The starting design is a helical minibinder of 89 residues, and the modelling finds no reliable way to seat it on its target, a thioredoxin-like fold domain-containing protein from Eubacteriales.

Target sequence: MKPLLMFKLKYCGYCRRVEKYLEEIFAEKPHYRQIPLEIVDEAKEPERSRKYDYYYVPTFFLGDVKLHEGAMDRFQVEQVLEMAWQSSQSQEQSV

Starting binder: MEIFEKLRSLVEEYYRKNKGGNHQSSALMRALQVAIDEVLEVVKEEHPEEAEALEEAFENLMDADPETLERAYDEFMDVFDEVMELFAD

This is the structural model for those sequences.
Amino acid sequence: MKPLLMFKLKYCGYCRRVEKYLEEIFAEKPHYRQIPLEIVDEAKEPERSRKYDYYYVPTFFLGDVKLHEGAMDRFQVEQVLEMAWQSSQSQEQSV
Amino acid sequence: MEIFEKLRSLVEEYYRKNKGGNHQSSALMRALQVAIDEVLEVVKEEHPEEAEALEEAFENLMDADPETLERAYDEFMDVFDEVMELFAD
Repeated sequence: MKPLLMFKLKYCGYCRRVEKYLEEIFAEKPHYRQIPLEIVDEAKEPERSRKYDYYYVPTFFLGDVKLHEGAMDRFQVEQVLEMAWQSSQSQEQSV
Repeated sequence: MEIFEKLRSLVEEYYRKNKGGNHQSSALMRALQVAIDEVLEVVKEEHPEEAEALEEAFENLMDADPETLERAYDEFMDVFDEVMELFAD
């Protein structure tokens, strides 16, 4: 299963709102917890972050594919989770 | 001190760009994080309580909604100026 990456910065208010939405959505839809989510602090891991092409935080990547860049409302966060979930289901389920 | 003026300049830029309620470039946010961390590291060595107050005011500013941004900015700058006085004298 491809990892879902969220790039953030410590003091980014938009990033903190997204993290709050993630907790709310995981409580409502526990199956999303199976998604391997990794939250990457750009300042703590600058070499890793430079491998990805983005300009705004927060930004989500599924593997090497950017799913969203910039501020997000709750619906957009849920859509990112659903895209990552659907990707994992395509790999795990027989057609 | 040069690190203090750098932080002030970046916070002023943040306020100008965000008082219309808009998105944050990672470049500006990264510069802010570097600048605030440098200042906090210096301040907390001798004034740990004041460093905590400065960080809290900064976090409130970064979390502020468009309606509260100006107040949060003014409060941060008040705390920041008080901290700068500790190092000017």

All structures and binding effects here are computed estimates that only experiments could confirm. Each trial mutates the baseline, meaning the best design so far, and is judged against it.

Q: Trial 1 changes binder glutamine 33 to asparagine in helix 2 and glutamate 59 to phenylalanine in helix 3. What happens?

A: Predicted affinity is higher, and this becomes the baseline. The binder now adopts a definite position. Its Asn33 rests against target Leu9 and Tyr11 and hydrogen-bonds to the loop backbone at Lys10 and Tyr11, while its Phe59 lies against target Tyr11 and Arg16. A short amide plausibly suits exposed backbone, and an aromatic ring suits the tyrosine, but their contributions cannot be separated.

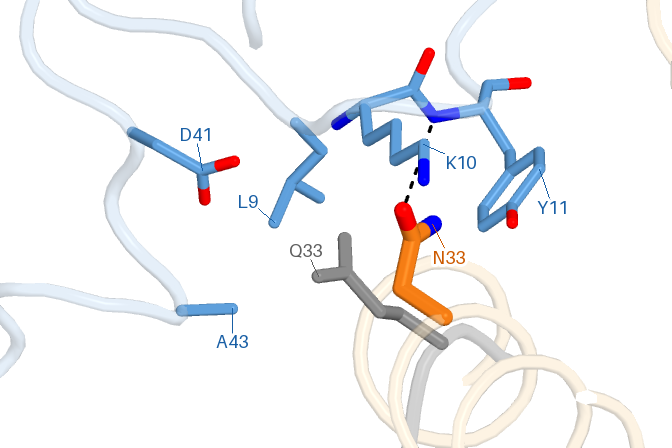
Glutamine 33 to asparagine, with the old side chain gray, the new one orange, and target residues including Leu9, Lys10 and Tyr11 blue. Each close-up shows one of several predicted models, with close polar atoms joined by dashes; some don't hold up in repeat predictions, and the text doesn't count them.

Q: Trial 2 changes methionine 29 to alanine and arginine 30 to methionine, both in helix 2. How does it rank?

A: It ranks worse. In the baseline, binder Met29 touches target Cys12, and binder Arg30 forms a salt bridge with Glu42 and a hydrogen bond to the Tyr55 backbone. The variant cannot be placed reliably, perhaps because it gives up hydrophobic bulk, a charge pair, or both.

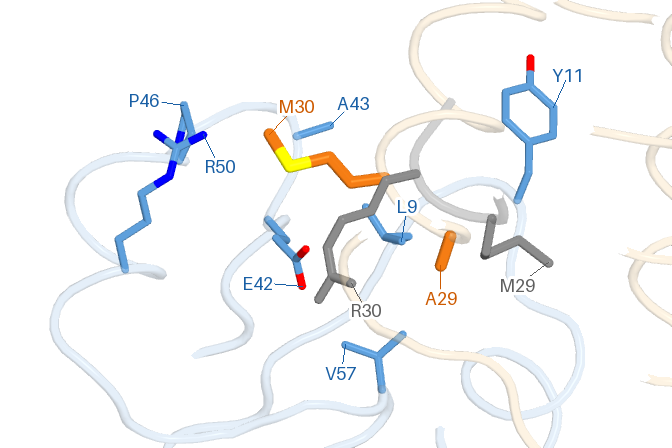
Arginine 30 to methionine and methionine 29 to alanine, near target Leu9, Tyr11, Glu42 and Ala43.

Q: What follows in trial 3 from changing methionine 29 to phenylalanine and leucine 40 to phenylalanine, also in helix 2?

A: The pair is predicted to weaken binding, and the binder's position again becomes uncertain. Since binder Leu40 only grazes target Tyr11, the likelier cause is a rigid ring fitting poorly where flexible Met29 meets target Cys12.

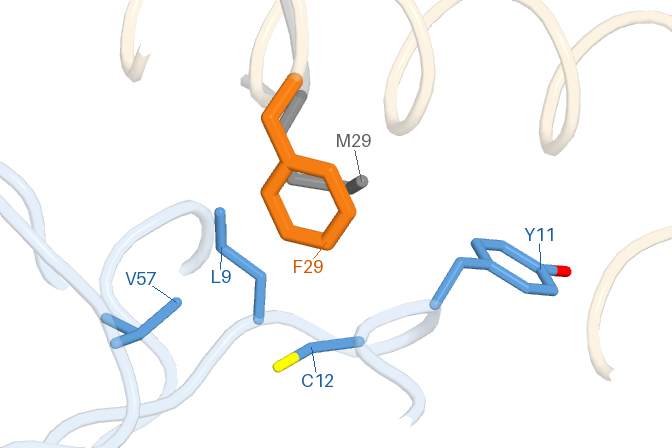
Methionine 29 to phenylalanine, with target Leu9, Tyr11, Cys12 and Val57.

Q: Trial 4 combines methionine 29 to serine with glutamate 55 to glycine and phenylalanine 58 to arginine, the latter two in helix 3. What is the result?

A: It is a large predicted loss, with no dependable placement. Baseline Glu55 makes a salt bridge with target Lys10 and a hydrogen bond to Tyr11, which binder Phe58 also presses against. Replacing these along with Met29 probably strips away much of the hold on that target loop.

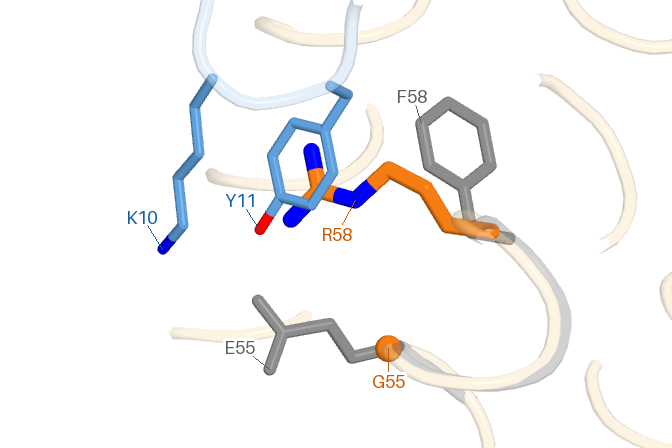
Glutamate 55 to glycine and phenylalanine 58 to arginine, overlaid on the baseline's pose beside target Lys10 and Tyr11.

Q: Trial 5 changes asparagine 22 to isoleucine in a loop and methionine 62 to serine in helix 3. How does it fare?

A: Predicted affinity is about the same, so the baseline stays. Binder Ile22 meets target Tyr14 more fully than asparagine does, and Ser62 trades packing against Tyr11 for a hydrogen bond to the Gly13 backbone. Elsewhere, binder Ser26 gains hydrogen bonds while Glu55 loses its polar links to Lys10 and Tyr11, so the changes may cancel.

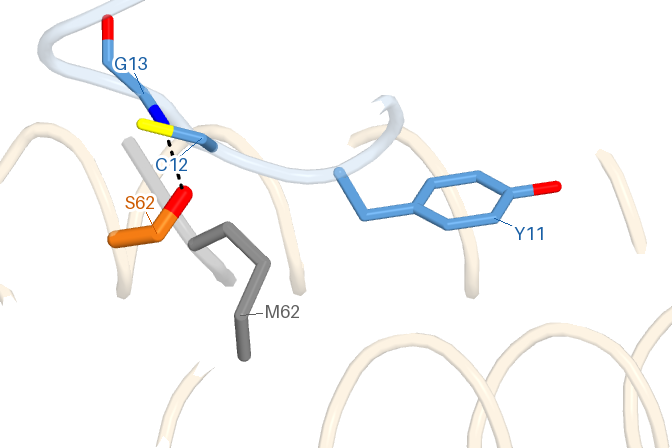
Methionine 62 to serine, with target Tyr11, Cys12 and Gly13.

Q: What about trial 6, with serine 26 to alanine in helix 2, asparagine 33 to histidine and phenylalanine 58 to valine?

A: It ranks roughly level and is not kept. Binder His33 touches target Lys10 and Tyr11 but lacks asparagine's bonds to their backbone. Binder Val58 still reaches Tyr11, and Ala26 bonds to Tyr55 backbone to backbone. New contacts from binder His23 and Gln24 may offset what position 33 gives up.

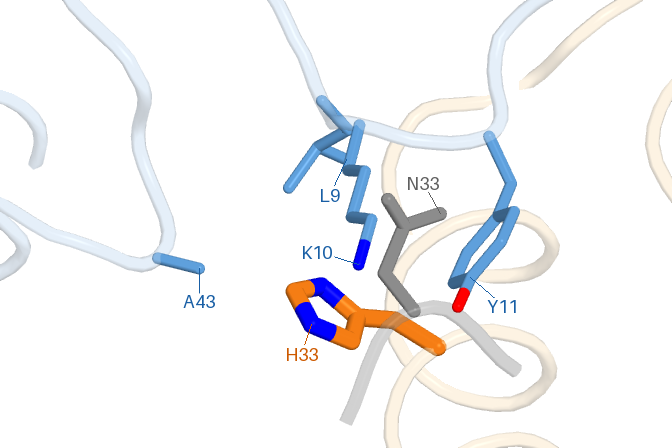
Asparagine 33 to histidine, with target Leu9, Lys10, Tyr11 and Ala43.

Q: Trial 7 changes histidine 23 to glutamine and glutamine 24 to proline in the loop before helix 2, plus serine 26 to alanine. What is the effect?

A: The set is predicted to strengthen binding and is carried forward. Whereas His23 has no lasting contact, binder Gln23 nestles among target Tyr14, Tyr56, Gly70 and Ala71 and hydrogen-bonds to the backbone of Val57 and Ala71. Binder Pro24 leans on Tyr14, and Ala26 fits against Tyr56 and Val57 while its backbone bonds to that of Tyr55. Glutamine's amide, able to donate and accept hydrogen bonds, looks well suited to these target loops, though the mutations share the credit.

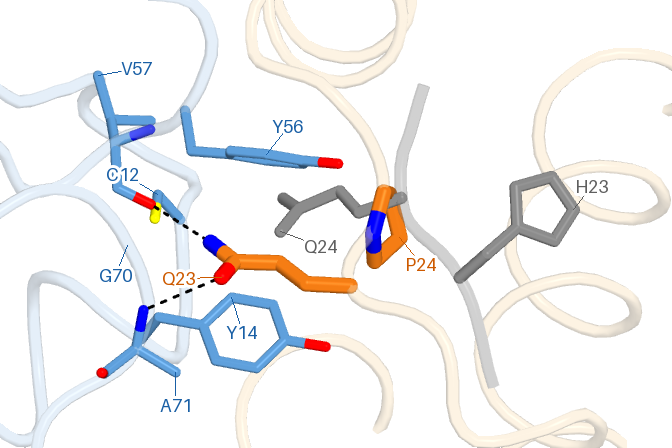
Histidine 23 to glutamine and glutamine 24 to proline, near target Tyr14, Tyr56, Val57, Gly70 and Ala71.

Q: How does trial 8 do, with methionine 29 to serine, asparagine 33 to valine and phenylalanine 59 to tyrosine?

A: Predicted affinity is much lower. Binder Ser29 no longer reaches target Cys12, Val33 has no amide to bond with the Lys10 and Tyr11 backbone, and Tyr59 keeps Tyr11 but loses Arg16. A new salt bridge from binder Asp37 to target Lys10 apparently cannot compensate.

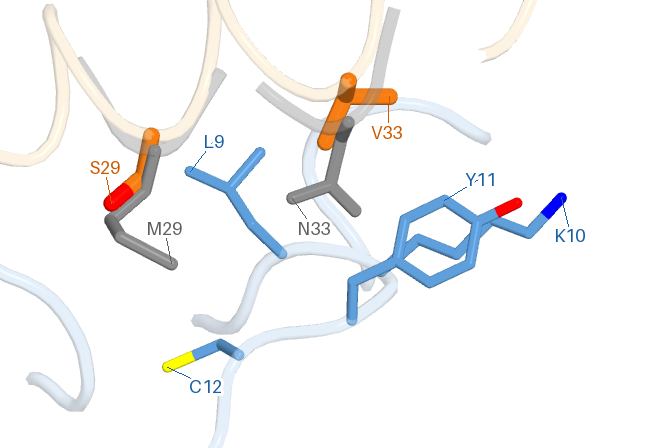
Asparagine 33 to valine and methionine 29 to serine, with target Leu9, Lys10, Tyr11 and Cys12.

Q: Trial 9 changes glutamate 12 to isoleucine in helix 1 and arginine 30 to leucine. How does it compare?

A: It brings a predicted gain and becomes the baseline. Binder position 30 gives up its salt bridge with target Glu42, and leucine settles against Leu9 and Ala43, while binder Ala26 picks up Tyr54. Covering nonpolar surface may be worth more here than a charge pair that competes with water. Binder position 12 makes no steady contact before or after, although an indirect effect remains possible.

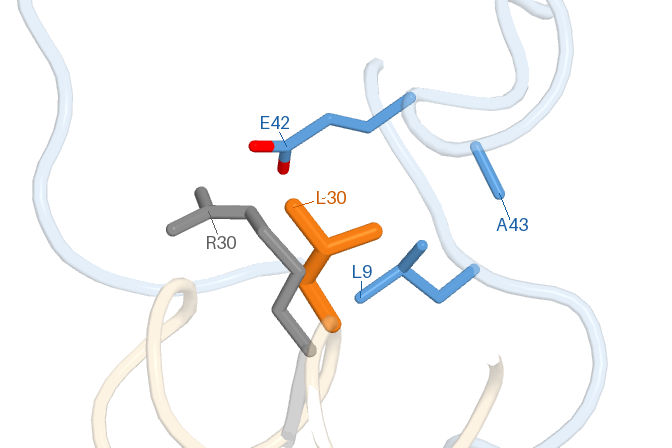
Arginine 30 to leucine, with target Leu9, Glu42 and Ala43.

Q: Trial 10 changes methionine 29 to glutamine, leucine 40 to proline and, in a loop, alanine 64 to serine. What happens?

A: It ranks far worse. Polar Gln29 only brushes target Cys12 and its surroundings, and binder Asn33 loses its packing against Leu9. Binder Pro40 makes no lasting contact and may distort helix 2. Position 64 skims target Arg17 either way, but binder Asp63 loses its backbone hydrogen bond to that arginine.

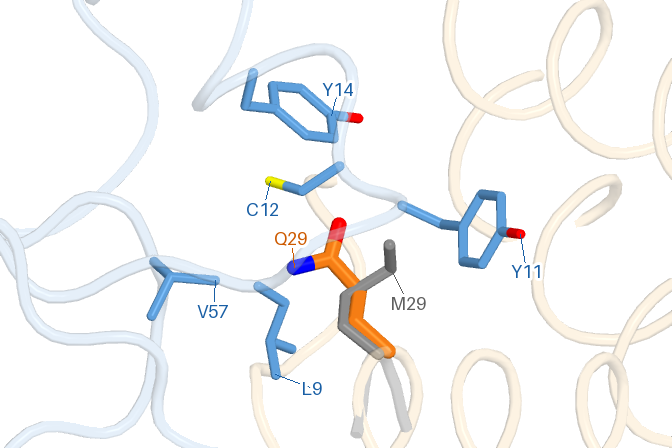
Methionine 29 to glutamine, with target Leu9, Tyr11, Cys12, Tyr14 and Val57.

Q: What comes of glutamate 55 to valine and phenylalanine 58 to glutamate in trial 11?

A: They are predicted to diminish binding sharply. Binder Val55 retains none of glutamate's links to target Lys10 and Tyr11. Binder Glu58 still touches Tyr11, but puts a charge where a nonpolar group probably fits better. Further along helix 3, Met62 and Asp63 lose their packing against target Tyr11 and Arg16, respectively.

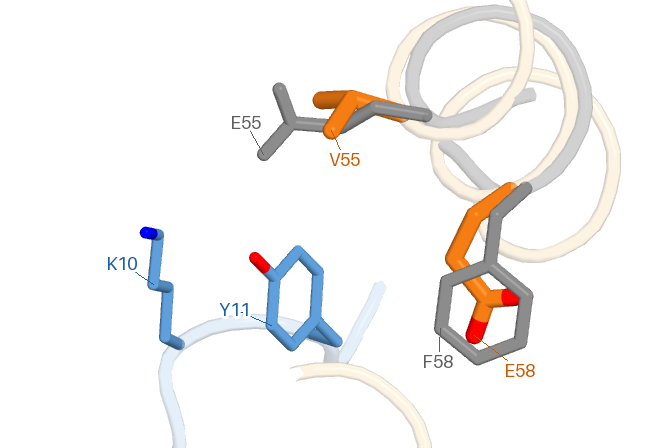
Glutamate 55 to valine and phenylalanine 58 to glutamate, with target Lys10 and Tyr11.

Q: Trial 12 changes glutamine 23 to leucine and leucine 30 to arginine. Where does it land?

A: Predicted affinity is far lower. Binder Leu23 still lies against target Tyr14 and Tyr56, but its side chain cannot hydrogen-bond to the Val57 and Ala71 backbone. Binder Arg30 regains the Glu42 salt bridge at the expense of Leu9 and Ala43. Both mutations remove features of earlier predicted gains, so both may contribute.

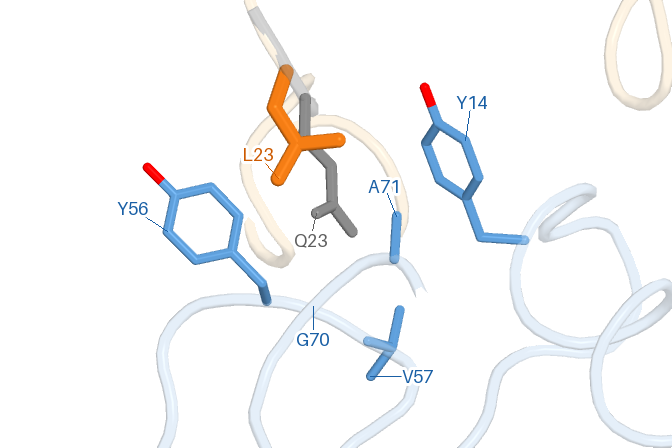
Glutamine 23 to leucine, with target Tyr14, Tyr56, Val57, Gly70 and Ala71.

Q: Trial 13 changes leucine 30 to isoleucine, glutamate 55 to lysine and phenylalanine 58 to tyrosine. What is the outcome?

A: The predicted loss is large. Binder Lys55 loses hold of target Lys10 and Tyr11, plausibly because like charges now face each other. Binder Ile30 keeps Leu9 but swaps Ala43 for Glu42. Binder Tyr58 adds a hydrogen bond to the Tyr11 backbone, which seems too little to make up the difference.

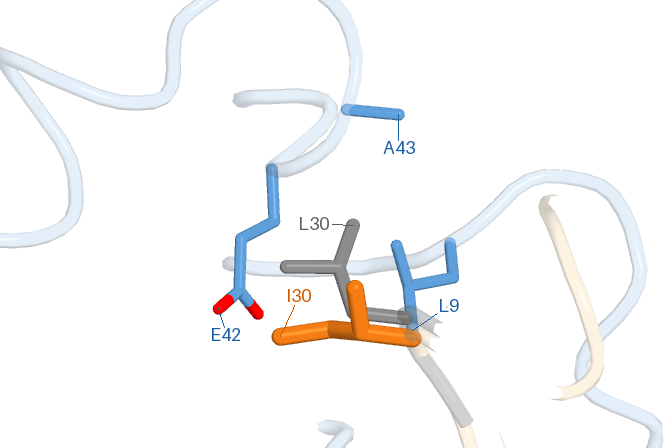
Leucine 30 to isoleucine, with target Leu9, Glu42 and Ala43.

Q: Trial 14 changes serine 25 to proline in the loop, valine 42 to leucine in helix 2 and phenylalanine 58 to isoleucine. How does it fare?

A: The combination is predicted to boost binding and becomes the baseline. Binder Pro25 sits against target Tyr55, which serine touches only lightly, and may also stiffen the loop. Binder Ile58 preserves contact with Tyr11, while Leu42 has no steady target partner. Binder Leu30 and Met62 gain contact with Glu42 and Cys12, respectively, though Asp63 loses its bond to Arg17. No single mutation can be credited.

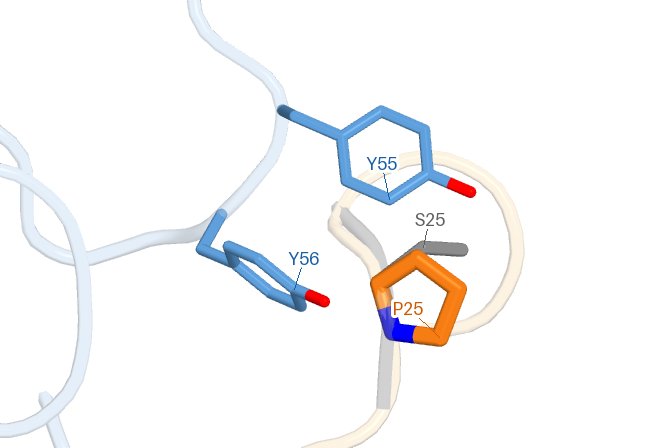
Serine 25 to proline, with target Tyr55 and Tyr56.

Q: What does trial 15 show, with isoleucine 36 to tryptophan in helix 2 and glutamate 55 to isoleucine?

A: It ranks worse. Binder Trp36 maintains packing against target Tyr11 and adds a hydrogen bond to it, but Ile55 forfeits the Lys10 salt bridge and the contacts with Tyr11. Losing the glutamate probably outweighs anything tryptophan offers.

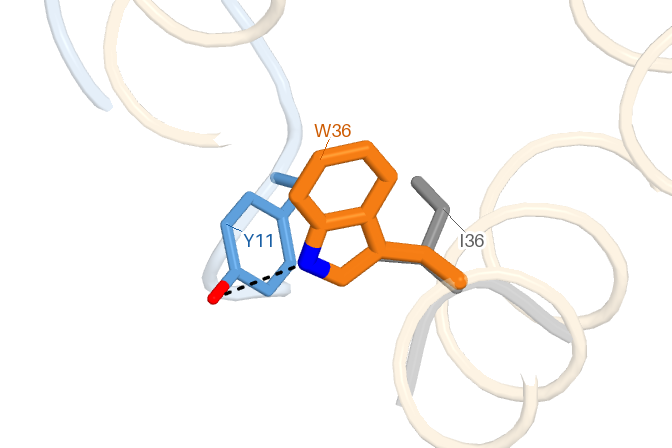
Isoleucine 36 to tryptophan, with target Tyr11.

Q: Trial 16 changes glutamate 67 to glycine and glutamate 70 to lysine in helix 4. What is the effect?

A: Predicted affinity is essentially unchanged, and the baseline stands. Neither position engages the target before or after, which probably explains why their charges matter little.

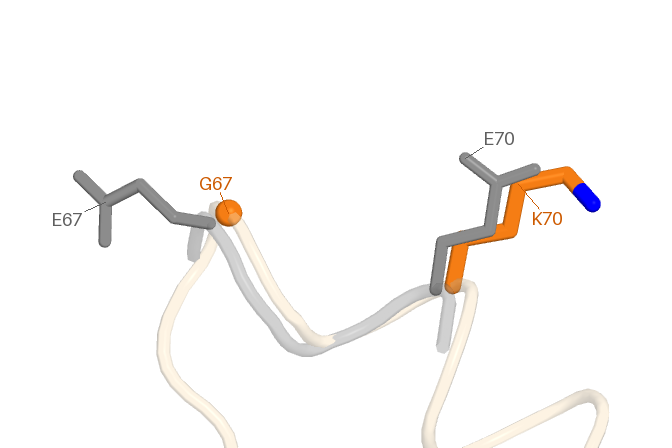
Glutamate 67 to glycine and glutamate 70 to lysine, with no target residue near enough to draw.

The best design overall comes from trial 14 and carries the mutations of trials 1, 7, 9 and 14. It ranks far better than the start and has a confidently predicted interface.

Final binder: MEIFEKLRSLVIEYYRKNKGGNQPPAALMLALNVAIDEVLELVKEEHPEEAEALEEAIFNLMDADPETLERAYDEFMDVFDEVMELFAD

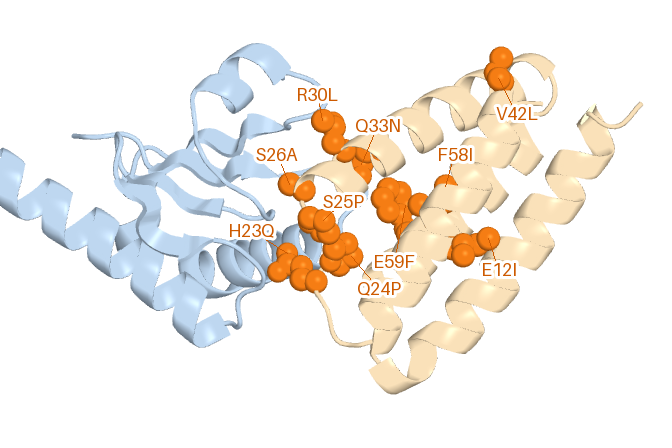
The whole final complex, with the target pale blue, the binder pale orange and side chains that differ from the start as orange spheres.

The predictions favor a binder that surrounds target Tyr11 with nonpolar side chains, here Ile36, Ile58, Phe59 and Met62. Position 58 need not be aromatic. Beside these, they favor a short amide at binder position 33 for the Lys10 and Tyr11 backbone, and glutamate at 55 for those residues' side chains. Binder Asp63 adds a salt bridge with target Arg16.

Across the rest of the site, they favor glutamine at binder position 23 to bond with the target's Val57 and Ala71 backbone, and compact Pro25 and Ala26 against target Tyr54, Tyr55 and Tyr56. They also prefer flexible, nonpolar methionine at 29 against target Cys12, and leucine at 30 against Leu9 and Ala43.

The clearest changes to avoid are replacements of binder Met29 or Glu55. Every variant lacking either ranks worse, although each also carries other mutations. With the same caution, the predictions disfavor nonpolar substitutes for the amides at 23 and 33, a charge at 58, and proline at 40 within helix 2.